# A minibinder against a Haemophilus influenzae periplasmic chaperone

The target is a periplasmic chaperone from Haemophilus influenzae HK1212, possibly a single domain of it. Its site is a long beta strand, rich in basic and aromatic residues, together with neighboring strands and loops.

Target sequence: MLDIPPKPSKAFLESNQNFLQFAVRSRLKFFYRPENLPMKPEEAYKMVRWQAVSNGVNVNNPTPYYLSYVSAEVNRTPLKKVRMVAPFSQAVFEGKGTHKGDKLKWYLVNDYGGDSTGEAVLQ

Starting binder, 86 residues: ERYKLTVRYRGNEIRLTLTSKAKGEDVSRDMEEILEIVEDVARELGIKVEPDEGPYTMMAELELERSVIREFIRRFKRRIEEYYNQ

Co-folded model of the target and the binder:
């Protein structure tokens, strides 16, 4: 026999302040890709170019893959505006004090929902 | 098999990946037909779709209520199976 779940406490509702004001919404991302693209996703991650620019790091994706970056850091400092970079596209991940030669660490979610991490040197 | 469909849950995000054995012109056909399937199923369930198409791949982003996730995936899987078995 299933127990009836308890009502949320006032503290719980305040910590989840939009709980009563929204239907709980989720994001679904659908991806289509042919199996026989000329490179594997893991190889594509290595082709990404990371360039120091005045307001952070320019990320150039020269591959046919959607690269779902979750985080990136330079000199142990997280960059901002980290996001998915579409095929053959670029984006700026914002940060201060980024210079050519700095080491960047990145983390992305691959097409199957798993994780990949890596490093790069800013150009 | 002609395709593989993977569903992964990651926090408040669902990642649905269709990997196809299609080559050449069949990729273009897949992209057209499968996007139509995404849009048709989403329309049936009142879900707004924002597609993005690259030259060889595509994605579509859907924001949906948690209550309709299972039904969307169920209908989508059925339509994809029908598409590849025709």
């Amino acid at each position: 026999m299933l127990d009836i779940p308890p009502k949320p406490s006032k503290a719980f509702l305040e910590s989840n302040q939009n709980f009563l004001q929204f239907a709980v919404r989720s994001r679904l991302k659908f991806f289509y890709r042919p199996e026989n693209l000329p490179m594997k996703p893991e190889e594509a991650y290595k082709m990404v170019r990371w360039q120091a620019v005045s307001n952070g790091v320019n990320v150039n994706n020269p591959t046919p893959y959607y690269l779902s970056y979750v985080s990136a850091e330079v000199n142990r400092t997280p960059l901002k505006k980290v996001r998915m970079v579409a095929p053959f596209s670029q984006a700026v991940f914002e940060g201060k004090g980024t210079h050519k030669g700095d080491k960047l660490k990145w983390y992305l979610v691959n097409d199957y929902g798993g994780d990949s991490t890596g490093e790069a040197v800013l150009q | 098999e002609r395709y593989k469909l993977t569903v992964r849950y990651r926090g408040n995000e669902i990642r649905l990946t269709l990997t196809s054995k299609a080559k050449g012109e069949d990729v273009s056909r897949d992209m057209e037909e499968i996007l139509e399937i995404v849009e048709d199923v989403a329309r049936e369930l009142g879900i707004k779709v924002e597609p993005d198409e690259g030259p060889y791949t595509m994605m579509a982003e859907l924001e949906l209520e948690r209550s309709v996730i299972r039904e969307f995936i169920r209908r989508f899987k059925r339509r994809i199976e029908e598409y590849y078995n025709q």

All structures here are computed, and every effect on binding is inferred from those models rather than measured.

The binder's second and fourth strands flank the target strand and pair with its backbone. Target Leu28, Phe30 and Tyr32 point toward the binder's helices, with Arg27, Lys29 and Phe31 on the opposite face. Each mutant of the binder is compared with the reference, the best design so far, and its edits are kept only if it becomes the new reference.

## Around target Lys29 and Phe31

If R15F + G54Q + L62M is engineered into the binder, the target is predicted to find it a tighter partner. On the second strand, Arg15 makes hydrogen bonds but sits near the like-charged target Lys29. Phe15 instead lies against target Lys29, Phe31, Val109 and Tyr112, plausibly trading repulsion for nonpolar contact. Loop residue Gln54 reaches target Tyr66 and Pro87, while Met62 keeps leucine's contacts. This mutant becomes the reference.

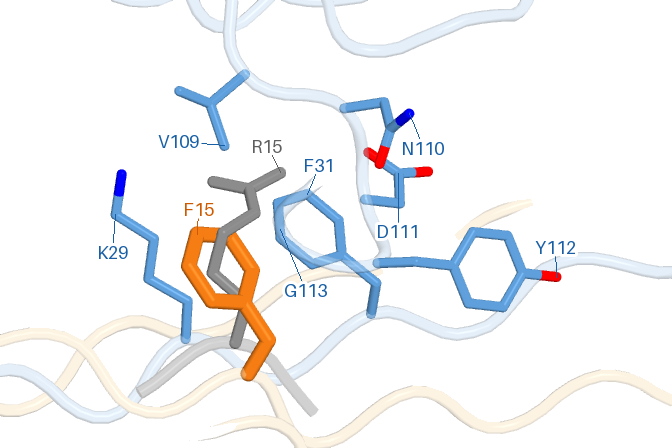
R15F, old side chain gray and new orange, with target Lys29, Phe31, Val109 and Tyr112 in blue. The close-ups each come from a single predicted structure, whose polar contacts are dashed; the discussion ignores those that don't recur across predictions.

Modeling suggests that A60S + E65D + F72L greatly loosens binding. No reliable complex emerges. In the reference, Ala60 touches target Phe30 and helical Phe72 touches target Leu28, so a hydroxyl and a smaller side chain may disturb this nonpolar face. Glu65 makes little contact.

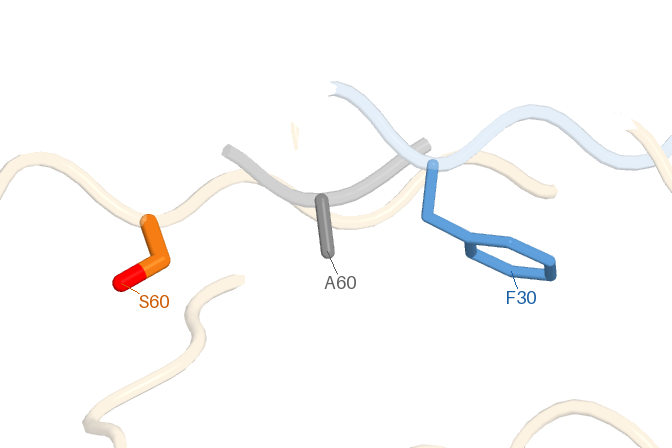
A60S overlaid on the reference pose, beside target Phe30.

Carrying N12H + M31F + T57W + E61Y, the binder is expected to attach far less firmly. His12 loses a hydrogen bond to target Ser26, and Tyr61 loses glutamate's salt bridges to target Arg27 and Lys29. Binder Phe31 still meets target Tyr32, and Trp57 spreads over target Phe31 and Pro64 to Tyr66, apparently without compensating.

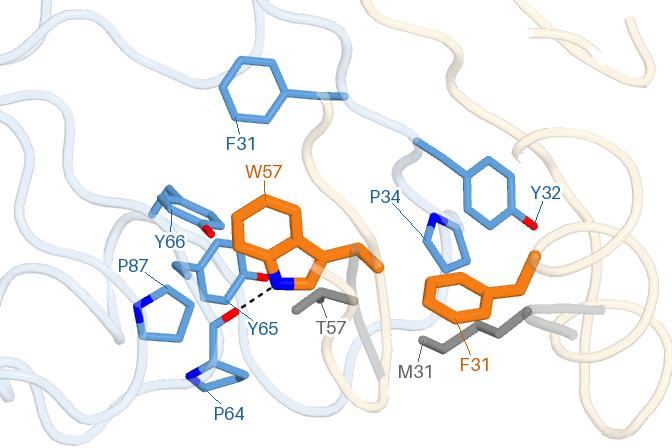
T57W and M31F near target Phe31, Tyr32, Pro64 and Tyr66.

With D52N + E61K + L64Y installed, the target is predicted to find the binder a much looser partner. Asn52 keeps its hydrogen bonds to target Tyr66, and Tyr64 its backbone pairing. The likeliest cause is Lys61, which replaces salt bridges with a positive charge beside target Lys29.

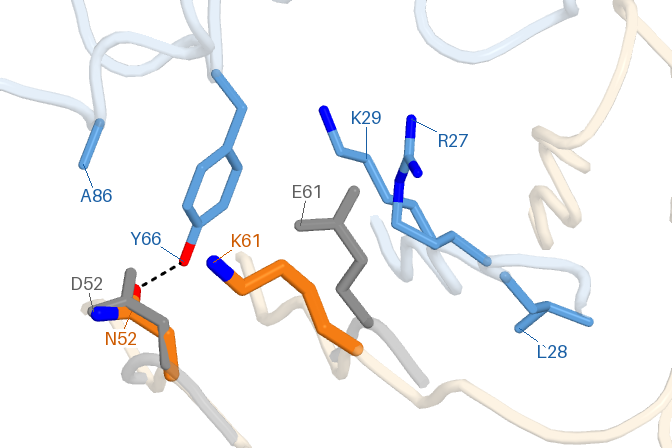
E61K and D52N with target Arg27, Lys29 and Tyr66.

## Target Arg27 and the loop around Asp111

The modeled complex suggests that N12V + D30E + E63Q + I69A loosens binding. Val12 cannot hydrogen-bond to target Ser26, Gln63 gives up a salt bridge to target Arg27, and Ala69 withdraws from target Ser26 and Leu28. These losses seem to outweigh a new hydrogen bond from helical Glu30 to target Tyr32.

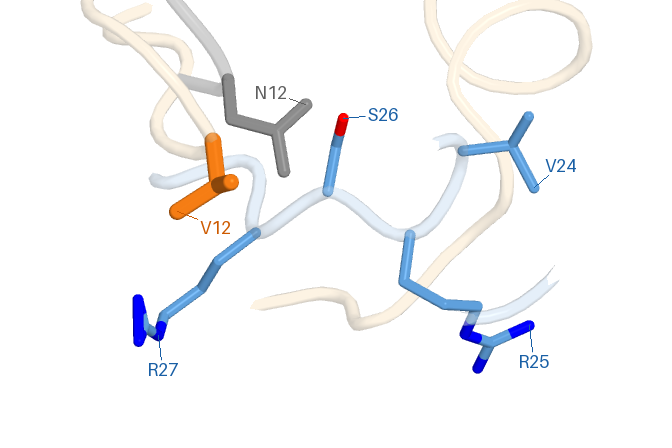
N12V beside target Val24 to Arg27.

Bearing F15Q + E61D + F72V, the binder is expected to attach far less firmly. Its placement is uncertain, but two rings that covered nonpolar target surface are gone. Asp61 keeps the charge, yet may be too short to reach target Arg27 and Lys29.

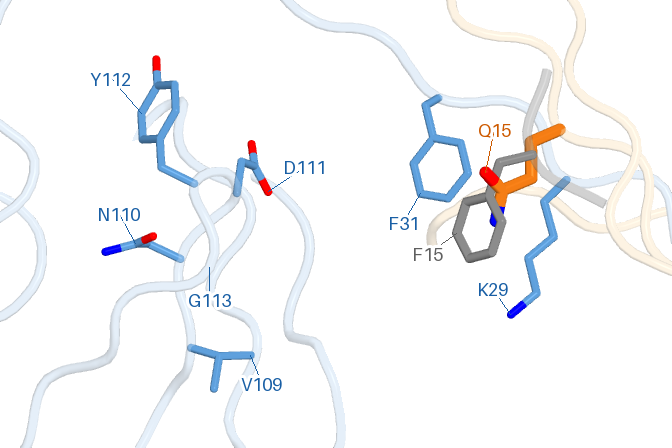
F15Q with target Lys29, Phe31, Val109 and Tyr112.

If F15T + T17R + E63Q is introduced, the target is predicted to find a looser partner. Of the phenylalanine's broad contacts, Thr15 retains only target Phe31, and Gln63 again loses target Arg27. Arg17 forms a salt bridge with target Asp111, apparently too little in return.

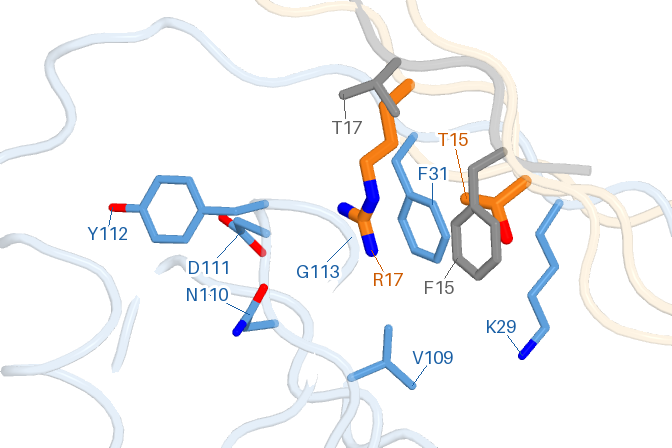
F15T and T17R near target Phe31, Asp111 and Tyr112.

The model suggests that I14V + Y56F + E63Q weakens binding. Val14 preserves the strand pairing and contact with target Leu28. Phe56, however, only grazes target Pro34 and Leu37, where tyrosine rested, and Gln63 lacks the salt bridge. The shared E63Q is suspect, though never tested alone.

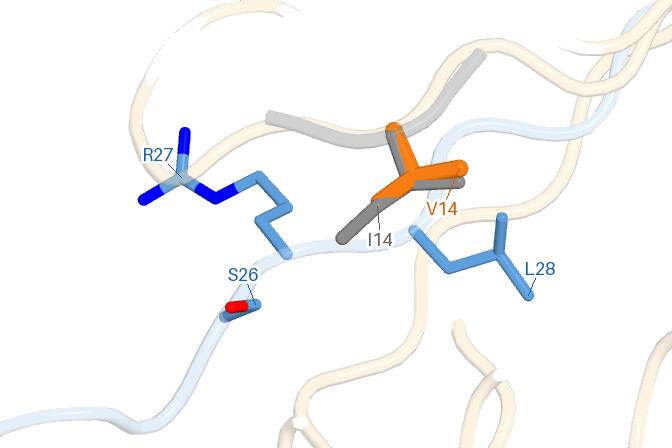
I14V beside target Ser26, Arg27 and Leu28.

Carrying R10S + M62Y + R66A, the binder is expected to hold far less firmly. First-strand Arg10 reaches target Tyr107, Val109, Gly113 and Asp115, whereas short Ser10 loses almost everything, although binder Arg8 takes over the Asp115 salt bridge. Ala66 drops a hydrogen bond to target Ser26, and Tyr62 adds no new contact.

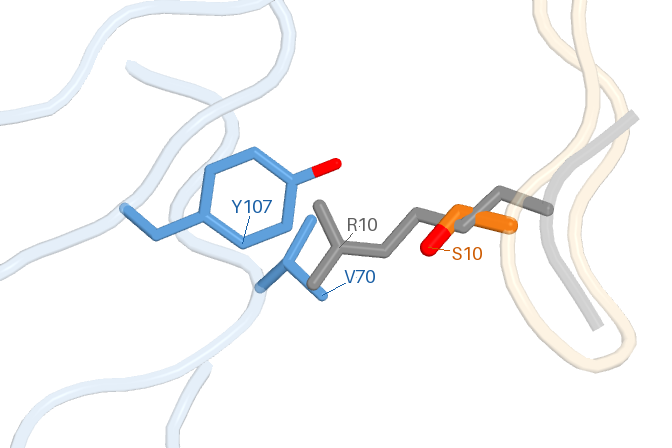
R10S near target Val70 and Tyr107, with the old binder overlaid on the new pose.

Given F15A + S20R + T57I + E61N, the binder is predicted to be a much looser partner. The model cannot place it dependably. The edits remove the Phe15 ring, the Glu61 charge and the Ser20 hydroxyl that bonds to target Tyr32, and alter a loop contact with target Arg33 and Tyr66.

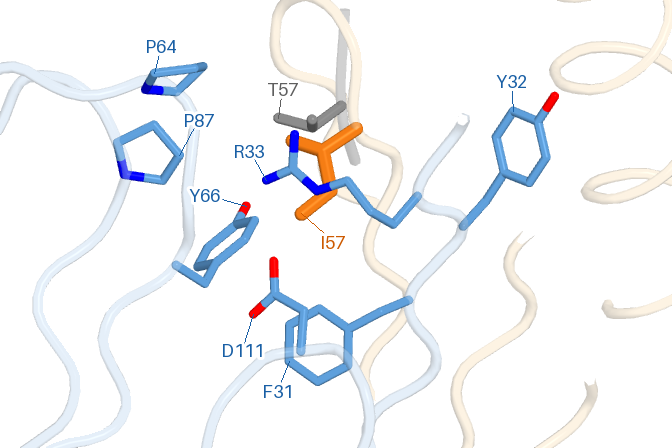
T57I near target Arg33, Pro64 and Tyr66.

## Along the paired strands

The modeled complex suggests that T17I + L64M + R66H + I69V tightens binding. Flexible Met64 reaches target Leu28, and His66, on the second helix, engages target Val24 while keeping the hydrogen bond to Ser26. These gains may offset the hydrogen bond to target Asp111 that Ile17 gives up and the reduced contact of Val69. This mutant becomes the reference.

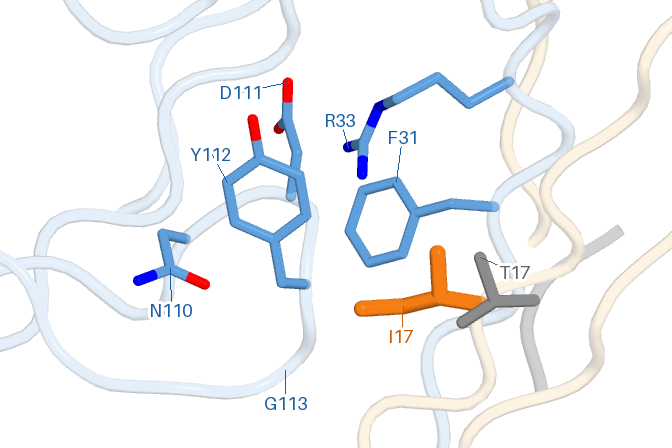
T17I near target Phe31, Asp111 and Tyr112.

Carrying E13D + L16M + T19I + E63D, the binder is expected to attach more firmly. Thr19 touches only target Glu35, while the larger, nonpolar Ile19 also meets Arg33, Asp111 and Tyr112. Asp63 forms a salt bridge with target Arg25. Either could explain the gain, since Met16 keeps leucine's contacts and Asp13 stays peripheral. This mutant becomes the reference.

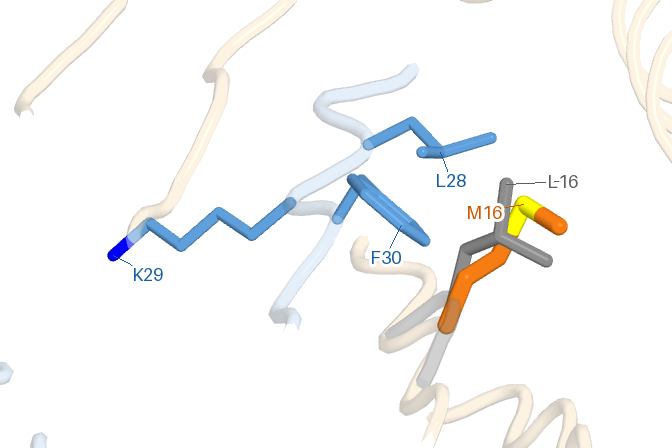
L16M against target Leu28, Lys29 and Phe30.

If L18Q + S20Y + K23H + T57R is engineered in, the target is predicted to find a far looser partner. No trustworthy arrangement results. Gln18 would put an amide where leucine meets target Phe30 and Tyr32, Tyr20 may crowd Tyr32, and Arg57 would approach target Arg33. Position 23 is peripheral.

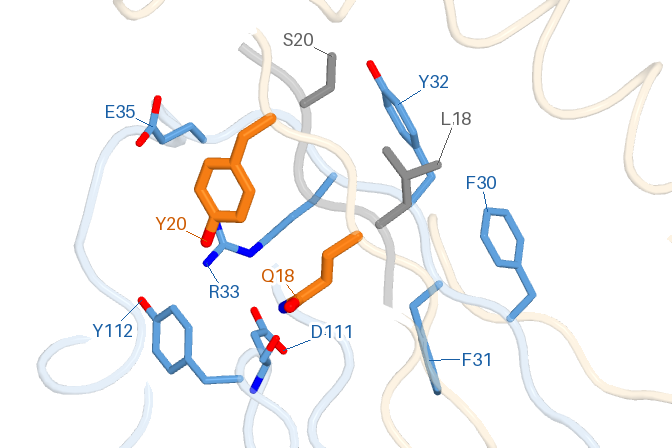
S20Y and L18Q overlaid on the reference pose, near target Phe30, Tyr32 and Glu35.

Modeling suggests that D13E + I14R + M62L + D63S greatly loosens binding. The complex is again uncertain. Positions 13 and 62 merely revert, so suspicion falls on Arg14, a charge against target Leu28, and Ser63, which cannot form the salt bridge to target Arg25.

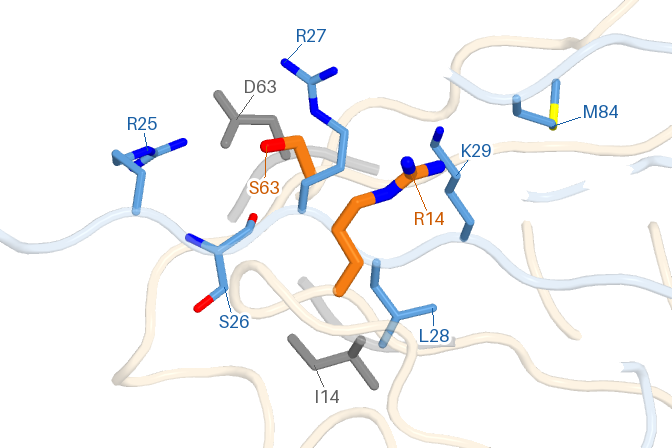
I14R and D63S overlaid on the reference pose, beside target Arg25 to Lys29.

## The flanks and the aromatic face

With D30E + Q54S + H66P, the binder is expected to attach less firmly. Pro66, lacking a backbone NH and a polar side chain, loses the hydrogen bonds to target Val24 and Ser26. Ser54 falls short of target Tyr66, while Glu30 reproduces aspartate's contacts.

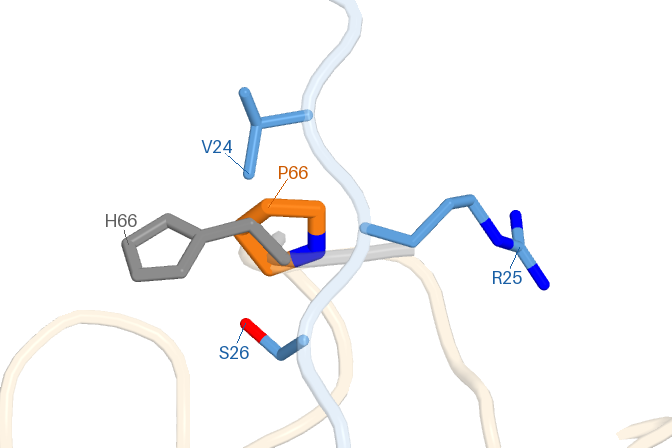
H66P beside target Val24, Arg25 and Ser26.

If Q54Y + M58L + F76W is introduced, the target is predicted to find a much looser partner. Tyr54 still meets target Tyr66 and Pro87, Leu58 still meets Phe30 and Tyr32, and Trp76 still meets Phe30. A salt bridge from binder Lys21 to target Glu35 disappears, but the contacts do not explain so large a drop.

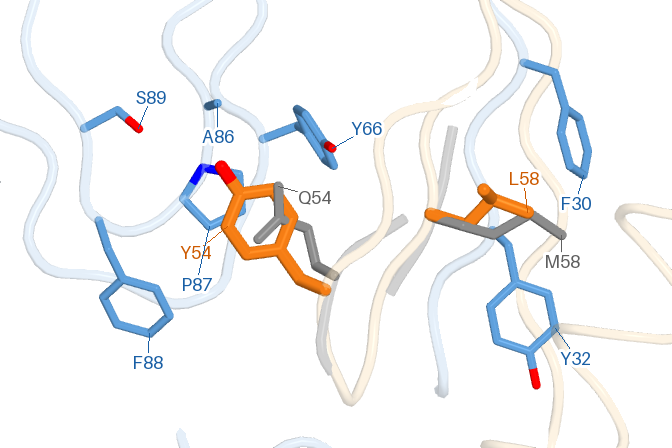
M58L and Q54Y with target Phe30, Tyr32, Tyr66 and Pro87.

The model suggests that T6P + R8F + I14V + M58F greatly weakens binding. It offers no credible docking, so causes are conjectural. Pro6 may distort the first strand, Phe8 forfeits the salt bridge to target Asp115, Val14 trims a side chain facing target Leu28, and rigid Phe58 may crowd target Phe30 and Tyr32.

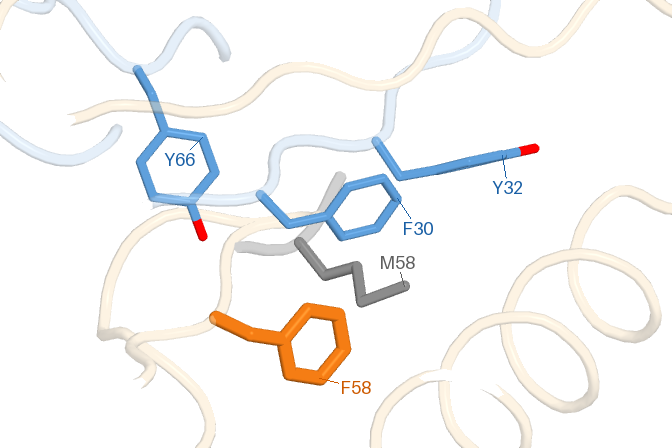
M58F overlaid on the reference pose, near target Phe30, Tyr32 and Tyr66.

Carrying V38A + E53A + M59A + F76I, the binder is expected to hold less firmly. Ala59 loses target Lys29, and helical Ile76 scarcely reaches target Phe30, which suggests thinner packing on both faces of the target strand. Ala38 still touches Phe30, and position 53 remains marginal.

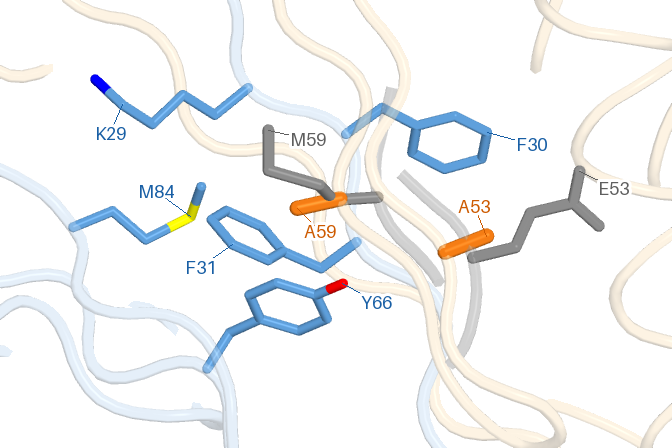
M59A and E53A near target Lys29, Phe31, Tyr66 and Met84.

If F15Y + L18M + Y56W + E61S is built in, the target is predicted to find a far looser partner. No dependable complex is obtained. Ser61 removes the salt bridge to target Arg27, and Tyr15 adds a hydroxyl near target Ser68 and Val109. The effects of Met18, facing target Phe30 and Tyr32, and of the peripheral Trp56 cannot be separated from these.

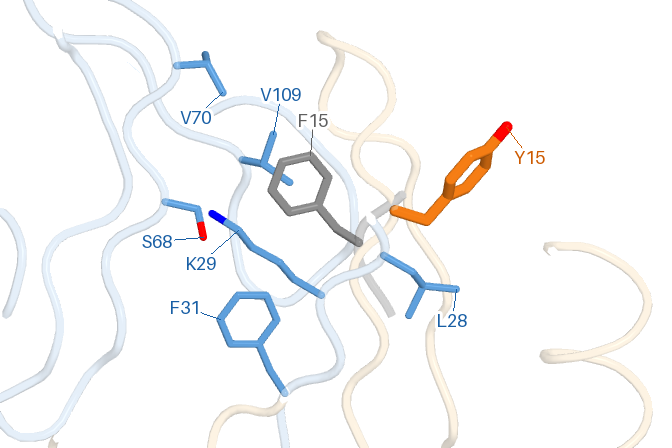
F15Y overlaid on the reference pose, near target Phe31, Ser68 and Val109.

## The whole interface

The best design combines R15F + G54Q + L62M, T17I + L64M + R66H + I69V and E13D + L16M + T19I + E63D. It is confidently modeled and predicted to bind far better than the starting binder.

Final sequence: ERYKLTVRYRGNDIFMILISKAKGEDVSRDMEEILEIVEDVARELGIKVEPDEQPYTMMAEMDMEHSVVREFIRRFKRRIEEYYNQ

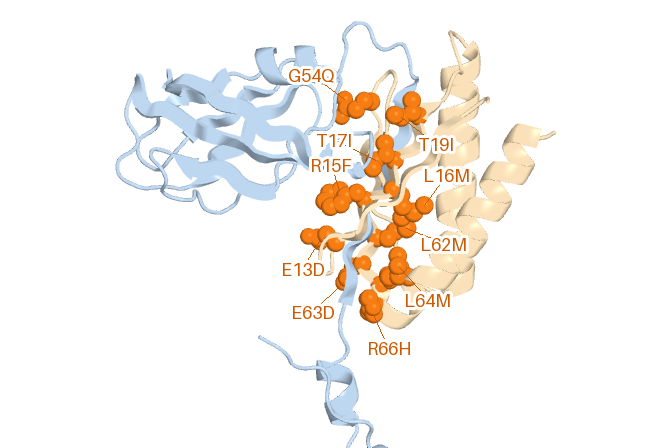
The final complex, target pale blue and binder pale orange, with side chains that differ from the start as orange spheres.

The predictions favor a binder that pairs with both edges of the target strand and covers Leu28, Phe30 and Tyr32 with nonpolar side chains. Binder Ile14, Met16, Leu18, Met58 and Met64 do this from the sheet, supported by helical Phe72 and Phe76. On the other face, the models prefer phenylalanine at binder position 15, isoleucine at 19 and methionine at 59.

They also favor complementary charge: binder Glu61 for target Arg27, Asp63 for Arg25, and a first-strand arginine for Asp115. Every mutant replacing Glu61 fares much worse, even with aspartate. At the margins, binder Gln54 reaches target Tyr66, and His66 hydrogen-bonds to target Val24 and Ser26.

The predictions disfavor positive charge beside target Lys29, polar or shrunken side chains on the nonpolar face, and proline where the backbone needs to donate a hydrogen bond. Because the edits always come in groups, each single-position preference remains an inference.